# Fitting a minibinder to a strand surface of a SipL SPOCS domain

The site posed a problem of mixed chemistry. Aromatic and aliphatic side chains lay along the target's strands among polar and charged ones, so a binder had to cover nonpolar surface without leaving buried polar groups unpaired. The target was a SipL SPOCS domain-containing protein from a Bacillota bacterium, possibly just one domain of it. All structures and outcomes here were computed, and binding was never measured.

Target sequence: MWKKARIKAERVVGECIAQIVEEAPALALPGAIKVDRIVATLTNIVHHLFPGKVVLQGFVHKQIFWVDSTNTVRHIAQDIPFCAACDIPAATPGQIVELFLQDVFTDFQLVNGFLCEKVVAHVLVKVSVLEQLDVITGQCGVFSSGPAPGQTVFQFFGCDP

Starting 93-residue binder: GSARLFLRILDIEDGRATMEIRIYYADVDADEDELRRRARRALEEFDPDVEVEVYIRPGAGGPSSVIRRVLRVPYERVARVIDAAEEFAEELN

Backbone model:
């Protein structure tokens, strides 16, 4: 027996990938002879939804580890603000925004005791609206020999071999 | 030349957004006054009272200059402001 049901579903209005690029002025690393690693994360991300555009703002939080002239590992933390935008032509304020971090990539070079670095990250931005849809529902099941007391019969909507 | 756009939404109030736009540039074949005029022209449609600041920030490859503006624009215009700022930064590359 087929039945109508009314459901709430999110329809994607559009999506885009926001590219976050962080570059800071060269940083003097005391006594540095090499950079061991940079660990970068995105923190405190907020979004602003405008007609046709989504703006993301937040910070690139970096932990920088280097080896000094005494062979000691040292570190410093930085928070560098970022802002990125991407286009979703059908976007309007009040729609649902979801963010999905795709990757974070770092590159760096030590030049005469100064750190030159770049962080690149990509965030998938999805914008959607809630809609109500009428769908046809049913049970999909295996018929055996017909209904009997205590037997469950399943019919699946759209089950057509 | 080289140029990089940075922007930030500083405040949202009464259907308007306050936006900070900074363009870090180097090795551009134009003097400071010409860059001010071009930057103002690129965004004057959105804020005719825009003041352009130019200053020097030290960097790994040497100092780079910064064009900075703060705009207050209606919500509906924000996407066009961002596009205009991106186009201007691309012209400096």
């Amino acid at each position: 027996m087929w039945k109508k049901a009314r459901i709430k579903a999110e329809r994607v209005v559009g999506e885009c990938i926001a590219q976050i690029v962080e570059e800071a002025p060269a940083l003097a690393l005391p006594g540095a002879i090499k950079v061991d690693r940079i660990v970068a994360t995105l923190t405190n991300i907020v979004h602003h939804l405008f007609p046709g555009k989504v703006v993301l703002q937040g910070f690139v939080h970096k932990q920088i580890f280097w080896v000094d002239s005494t062979n000691t590992v040292r570190h410093i933390a930085q928070d560098i603000p970022f802002c990125a935008a991407c286009d979703i032509p059908a976007a309007t304020p009040g729609q649902i925004v979801e963010l999905f971090l795709q990757d974070v990539f770092t590159d760096f070079q030590l030049v005469n005791g100064f750190l030159c670095e770049k962080v690149v990250a990509h965030v998938l931005v999805k914008v959607s609206v809630l809609e109500q849809l009428d769908v046809i529902t049913g049970q999909c099941g295996v018929f055996s020999s017909g209904p009997a007391p205590g037997q469950t019969v399943f019919q699946f909507f759209g089950c057509d071999p | 030349g080289s140029a990089r756009l940075f922007l930030r939404i500083l405040d949202i109030e009464d259907g308007r957004a306050t936006m900070e736009i900074r363009i870090y540039y180097a090795d551009v074949d134009a003097d400071e006054d010409e860059l001010r005029r071009r930057a103002r022209r690129a965004l004057e449609e959105f804020d005719p009272d825009v003041e352009v600041e130019v200053y020097i920030r030290p960097g790994a490859g040497g100092p780079s200059s910064v064009i900075r503006r703060v705009l207050r624009v209606p919500y509906e215009r924000v996407a066009r402001v961002i596009d205009a700022a991106e186009e201007f930064a691309e012209e400096l590359n």

On the binder's first strand, Ile9 lay against target His48, Phe50, Val55 and Gln57, with a backbone hydrogen bond to Gln57. The binder's second helix covered target Phe50, Lys53 and Ala85. Each mutant was made from and compared with the reference, the best design so far. Mutations always refer to the binder.

## Strands and helix along the site

Mutant 1, I56F with P58E, ranked about level with the reference, which was retained. Neither residue at position 56 held a steady target contact, and Glu58 gave up only a glancing one with target Pro25.

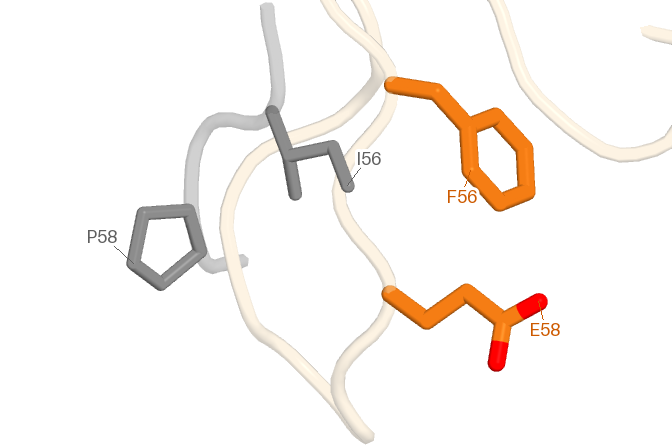
I56F and P58E, with the old binder overlaid on the new pose, old side chains gray, new ones orange, and no target residue (blue in other close-ups) near enough to draw. Only one of the repeated predictions is pictured each time, with dashes for its possible hydrogen bonds; some don't hold up in repeat predictions, and the text doesn't count them.

Mutant 2 combined I9V, G59S, E76M and I82L, and the modelled interface deteriorated sharply. Val9 kept the hydrogen bond but stopped packing against target Val55 and Gln57, while Leu82 lost target Ala85. These losses may have outweighed the closer contact of Met76 with target Pro51.

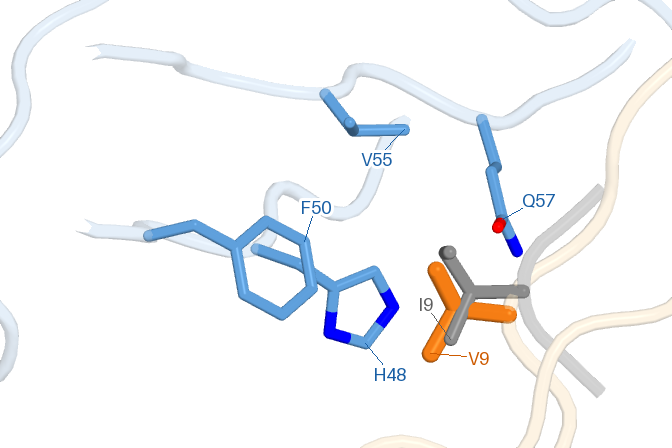
I9V beside target His48, Phe50, Val55 and Gln57.

With R57E, A79E, I82Q and D83H, mutant 3 ranked far lower and could not be placed reliably. Binder Ala79, Ile82 and Asp83 had all engaged target Lys53, the last through a salt bridge. Lysine offers both a hydrocarbon stem and a charged tip, and the mutations plausibly disturbed the partners of each.

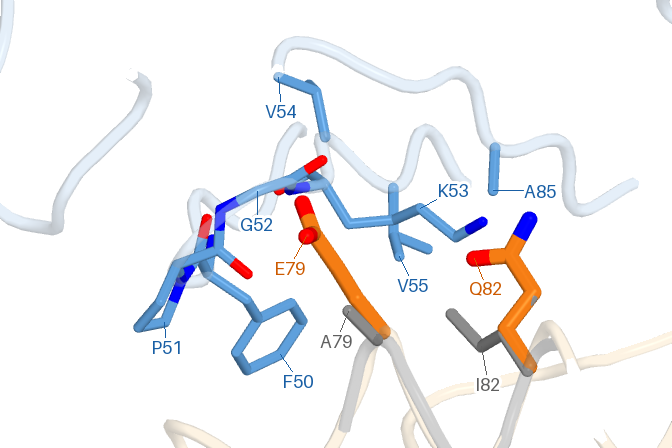
I82Q and A79E laid onto the reference pose, with target Phe50, Lys53, Val55 and Ala85.

A17T and I82Q made the modelled interaction much weaker in mutant 4, leaving its pose uncertain. Ala17 had rested on target Phe50, and Ile82 on target Lys53 and Ala85. Burying polar groups at these contacts was probably costly.

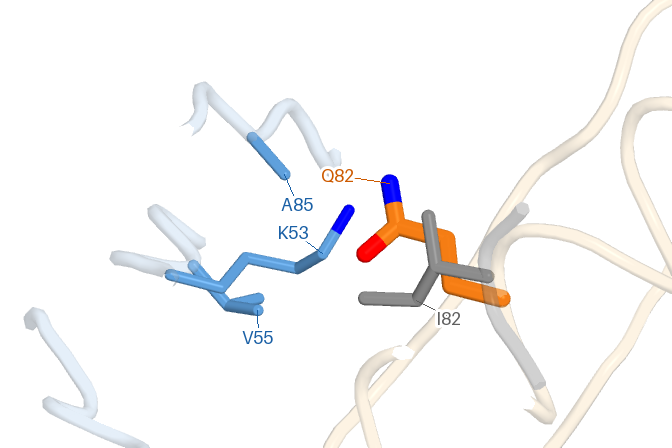
I82Q near target Lys53, Val55 and Ala85.

## The first strand and its neighbours

Mutant 5 (R4E, R8K, I9M, P58A) ranked lower. Lys8 and Met9 preserved their predecessors' contacts, but the salt bridge from Arg4 to target Glu23 gave way to two neighbouring negative charges, a likely penalty. Binder Tyr75 also lost target Pro93.

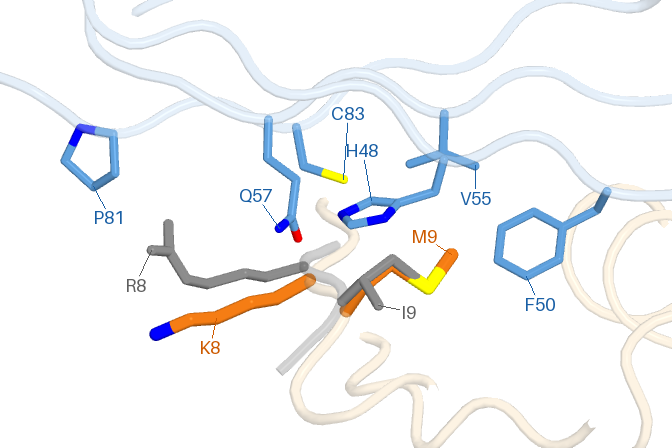
I9M and R8K with target His48, Phe50, Val55, Gln57, Pro81 and Cys83.

After L7I, P58N, A60S and E86A, the modelled interface of mutant 6 deteriorated. Leu7 had packed against target Cys83, whereas Ile7, branched nearer the backbone, only grazed it. New contacts from Ser60 to target Pro25 and from Phe6 to target Cys83 apparently did not compensate.

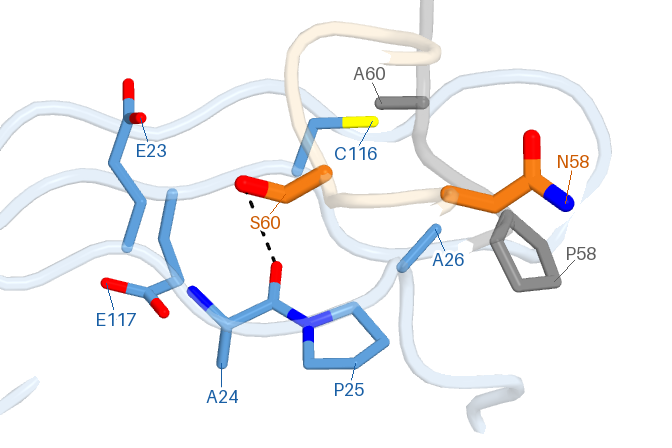
A60S and P58N near target Glu23, Pro25 and Ala26.

Mutant 7 carried I9F and A60K, and its rank was essentially unchanged, so neither was kept. Phe9 exchanged target His48 for Cys83 and preserved the hydrogen bond, suggesting room for an aromatic ring. Position 60 still had no steady partner.

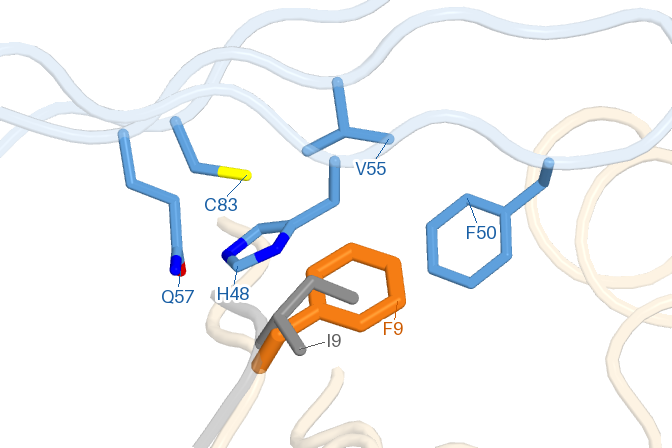
I9F among target His48, Phe50, Val55, Gln57 and Cys83.

R57S and I82L weakened the modelled interaction in mutant 8. Ser57 shed only a faint contact with target Pro25, while Leu82 again held target Lys53 but missed Ala85. Since leucine and isoleucine are isomers, this pointed to side-chain shape, although the mutation was not isolated.

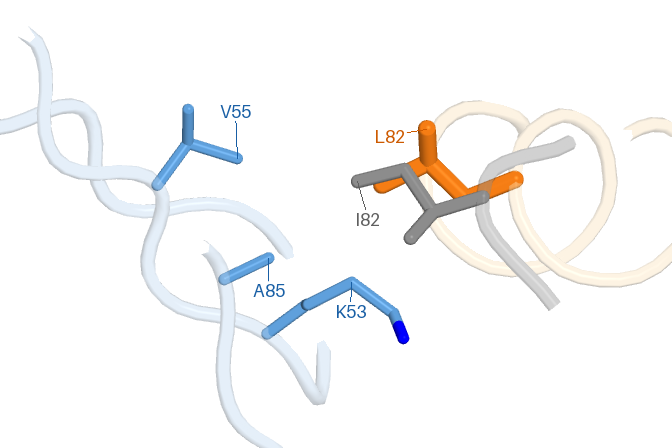
I82L beside target Lys53, Val55 and Ala85.

Mutant 9, with R8Q, I9F, A79I and I82L, ranked much lower and had no dependable pose. Phe9 had been tolerated before, and Leu82 had at least allowed a pose. Crowding where Ala79 had met target Lys53 was therefore one possibility.

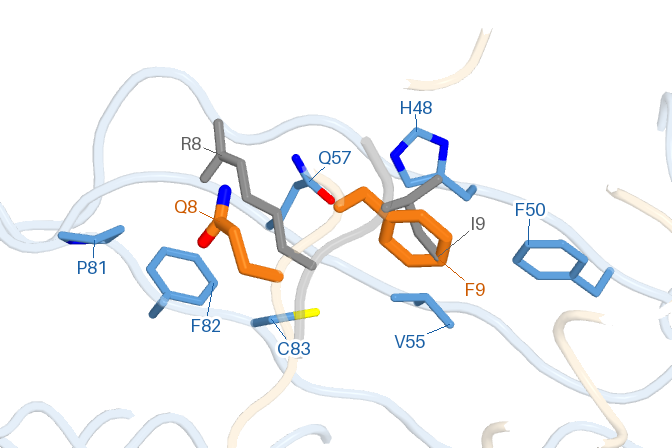
I9F and R8Q with target Phe50, Val55, Gln57, Pro81 and Cys83.

In mutant 10, R8V, I9T, E76Q and A79K made the modelled interaction far weaker, and its placement was unresolved. Thr9 brought a hydroxyl to the nonpolar patch that Ile9 had covered, while Lys79 would have put bulk and like charge beside target Lys53. Either could have contributed.

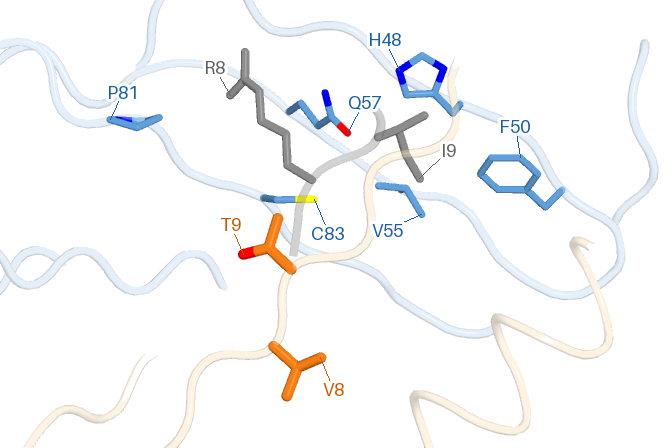
I9T and R8V laid onto the reference pose, with target His48, Phe50, Val55, Gln57 and Cys83.

## The loop at the rim

Mutant 11 introduced R8Q, P58L, G59F and A60W and ranked lower. Where the small loop residues had offered little contact, Phe59 now met target Pro25 and Trp60 met target Ala26 and Phe114. Gln8 kept the light contacts of Arg8. These contacts did not explain the decline.

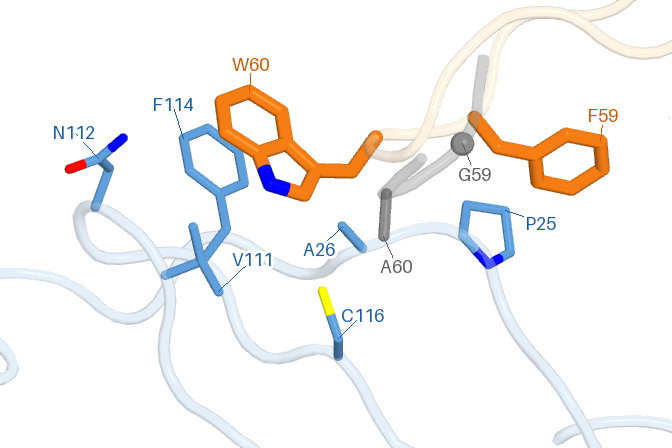
A60W and G59F near target Pro25, Ala26 and Phe114.

## Around target Phe50

With R8N, R57E, Y75W and V78F, the modelled interface of mutant 12 deteriorated greatly. Trp75 and Phe78 stayed on target Phe50 and reached target His48 and Val55, respectively. However, the binder shifted, and Ile9 lost target His48, Phe50 and the hydrogen bond to Gln57. The larger rings may have levered the strand away.

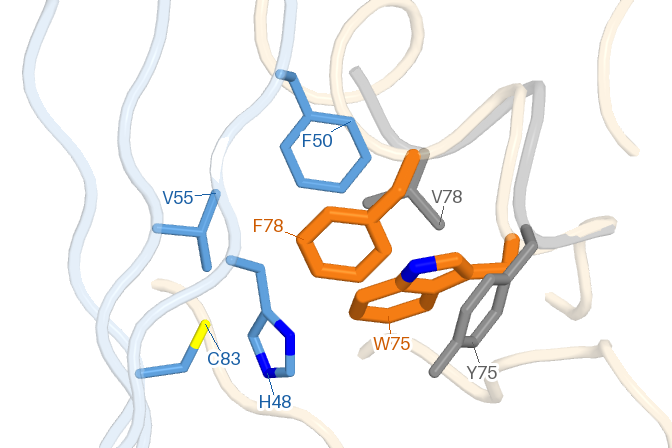
Y75W and V78F with target His48, Phe50, Val55 and Cys83, the old binder overlaid on the new pose.

Mutant 13 (F6E, I9T, G59A, D83N) ranked lower. Glu6 lost the packing of Phe6 against target Pro81 and Phe82, and Thr9 merely brushed target Cys83, consistent with polar side chains suiting these surfaces poorly. The pose moved, with binder Leu10 taking over the hydrogen bond to target Gln57. Asn83 replaced the salt bridge to target Lys53 with a hydrogen bond.

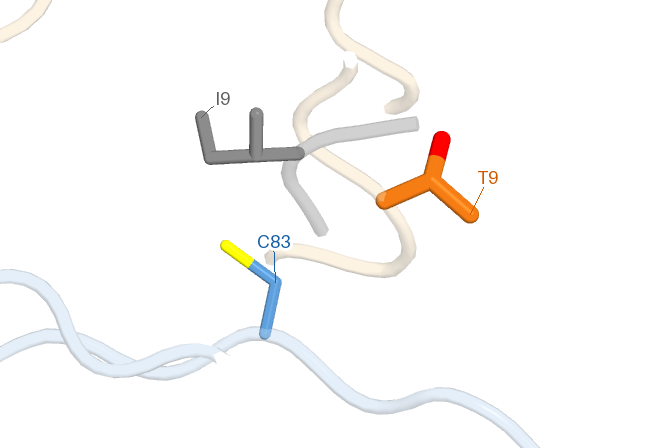
I9T beside target Cys83, the old binder overlaid on the new pose.

I12V and Y75V strengthened the modelled interaction, and mutant 14 became the reference. Both valines stayed on target Phe50, while position 12 released target His48 and position 75 released target Pro93. Smaller side chains may have fitted around the ring more easily, though neither was tested alone.

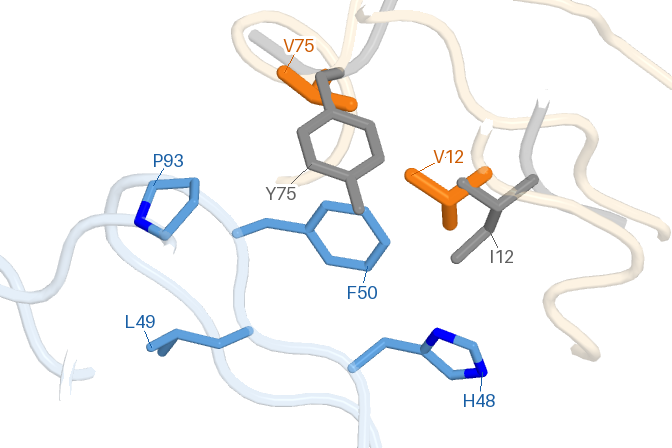
Y75V and I12V with target His48, Leu49, Phe50 and Pro93.

Mutant 15 added V75I and A79V to this reference and ranked far lower. The two positions kept their respective partners, target Phe50 and Lys53, but binder Ile9 lost target Val55. Extra bulk on the helix may have propped the strand off the surface.

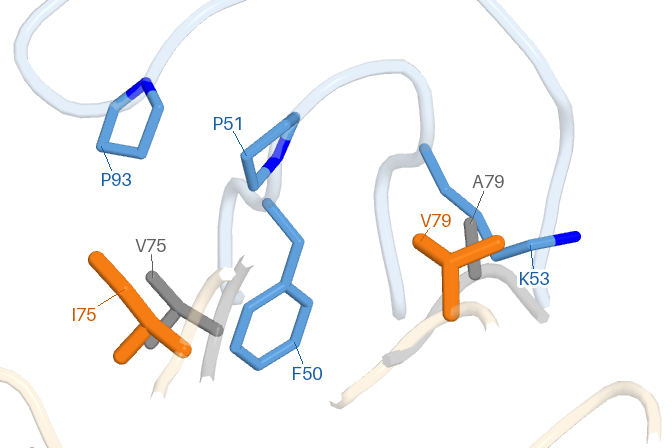
V75I and A79V near target Phe50, Pro51, Lys53 and Pro93.

L5A, I9E, A17Q and I82M left mutant 16 with a much weaker modelled interaction and no trustworthy pose. Ile9 and Ala17 had both covered target Phe50, probably a poor setting for a carboxylate and an amide. Leu5 had no steady target contact but might have supported the binder's fold.

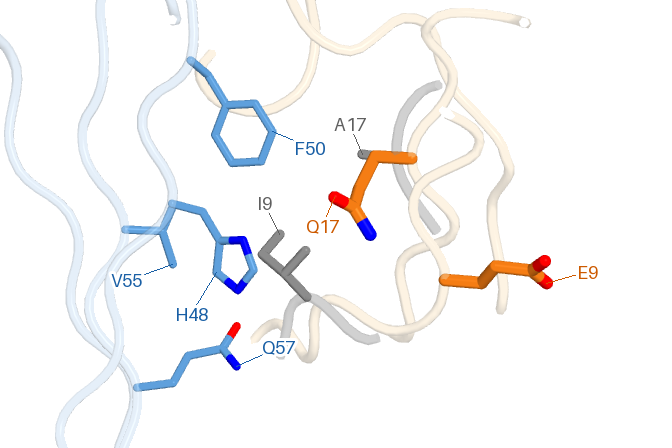
I9E and A17Q laid onto the reference pose, with target His48, Phe50, Val55 and Gln57.

## Beside target Lys53 and Cys83

Mutant 17 paired A60S with A79L and ranked far lower, its pose undetermined. Ala60 had only skimmed target Pro25 and Ala26, and Ser60 had permitted a pose in mutant 6. The likelier cause was leucine crowding target Lys53 where a methyl group had fitted.

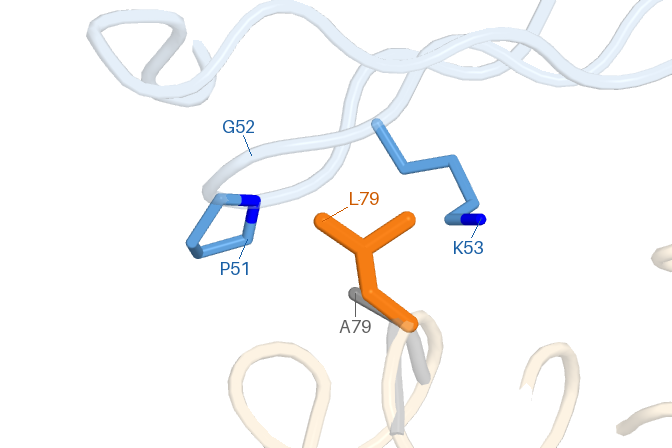
A79L laid onto the reference pose, with target Pro51, Gly52 and Lys53.

With L7P, P58E, A60P and S64E, the modelled interface improved, and mutant 18 became the reference. Pro7 kept the contact of Leu7 with target Cys83, and binder Arg8 now packed there too. The other new residues had no steady target contacts. Proline may have restrained the strand in a useful shape, but its contribution was not separated from theirs.

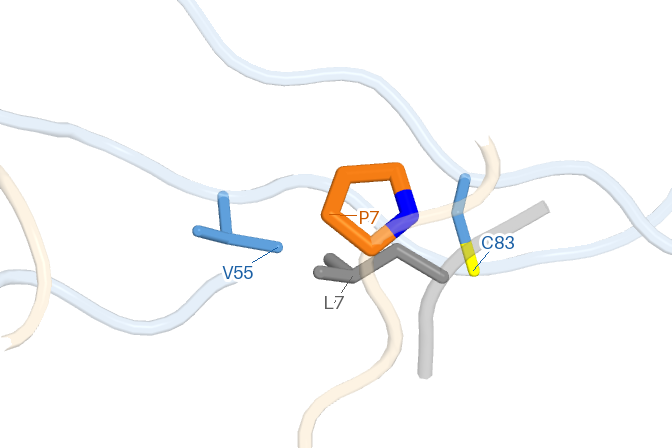
L7P beside target Val55 and Cys83.

## The whole interface

Mutant 18 was the best design overall and ranked far higher than the start. It carried L7P, I12V, P58E, A60P, S64E and Y75V.

Final sequence: GSARLFPRILDVEDGRATMEIRIYYADVDADEDELRRRARRALEEFDPDVEVEVYIREGPGGPESVIRRVLRVPVERVARVIDAAEEFAEELN

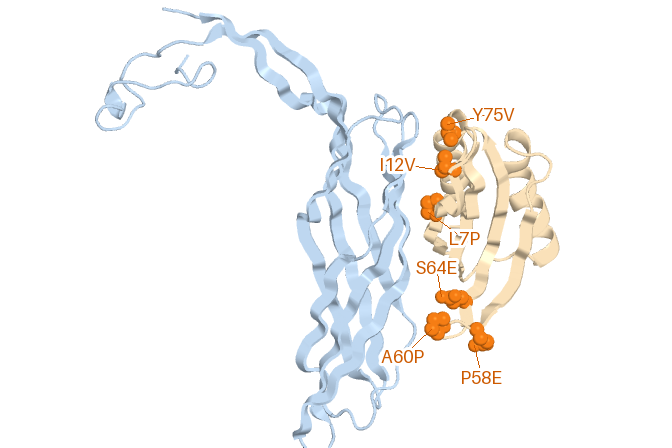
The final complex, with the target pale blue, the binder pale orange and side chains that differ from the start as orange spheres.

The predictions favored compact nonpolar side chains around target Phe50, supplied by binder Val12, Ala17, Val75 and Val78. Position 9 suited a sizeable hydrophobic residue, isoleucine or phenylalanine, that reached target Val55 and kept its backbone hydrogen bond to target Gln57. Binder Phe6 covered target Pro81 and Phe82 and joined Pro7 and Arg8 on target Cys83. At target Lys53, the preferred binder residues were a small Ala79, an Ile82 that also reached target Ala85, and a salt-bridging Asp83.

Because mutations always came in groups, the cautions remained inferences. The predictions disfavored anything tried that was larger than alanine at binder position 79, polar residues at 6, 9, 17 or 82, added bulk at 75 and 78, and an acid facing target Glu23.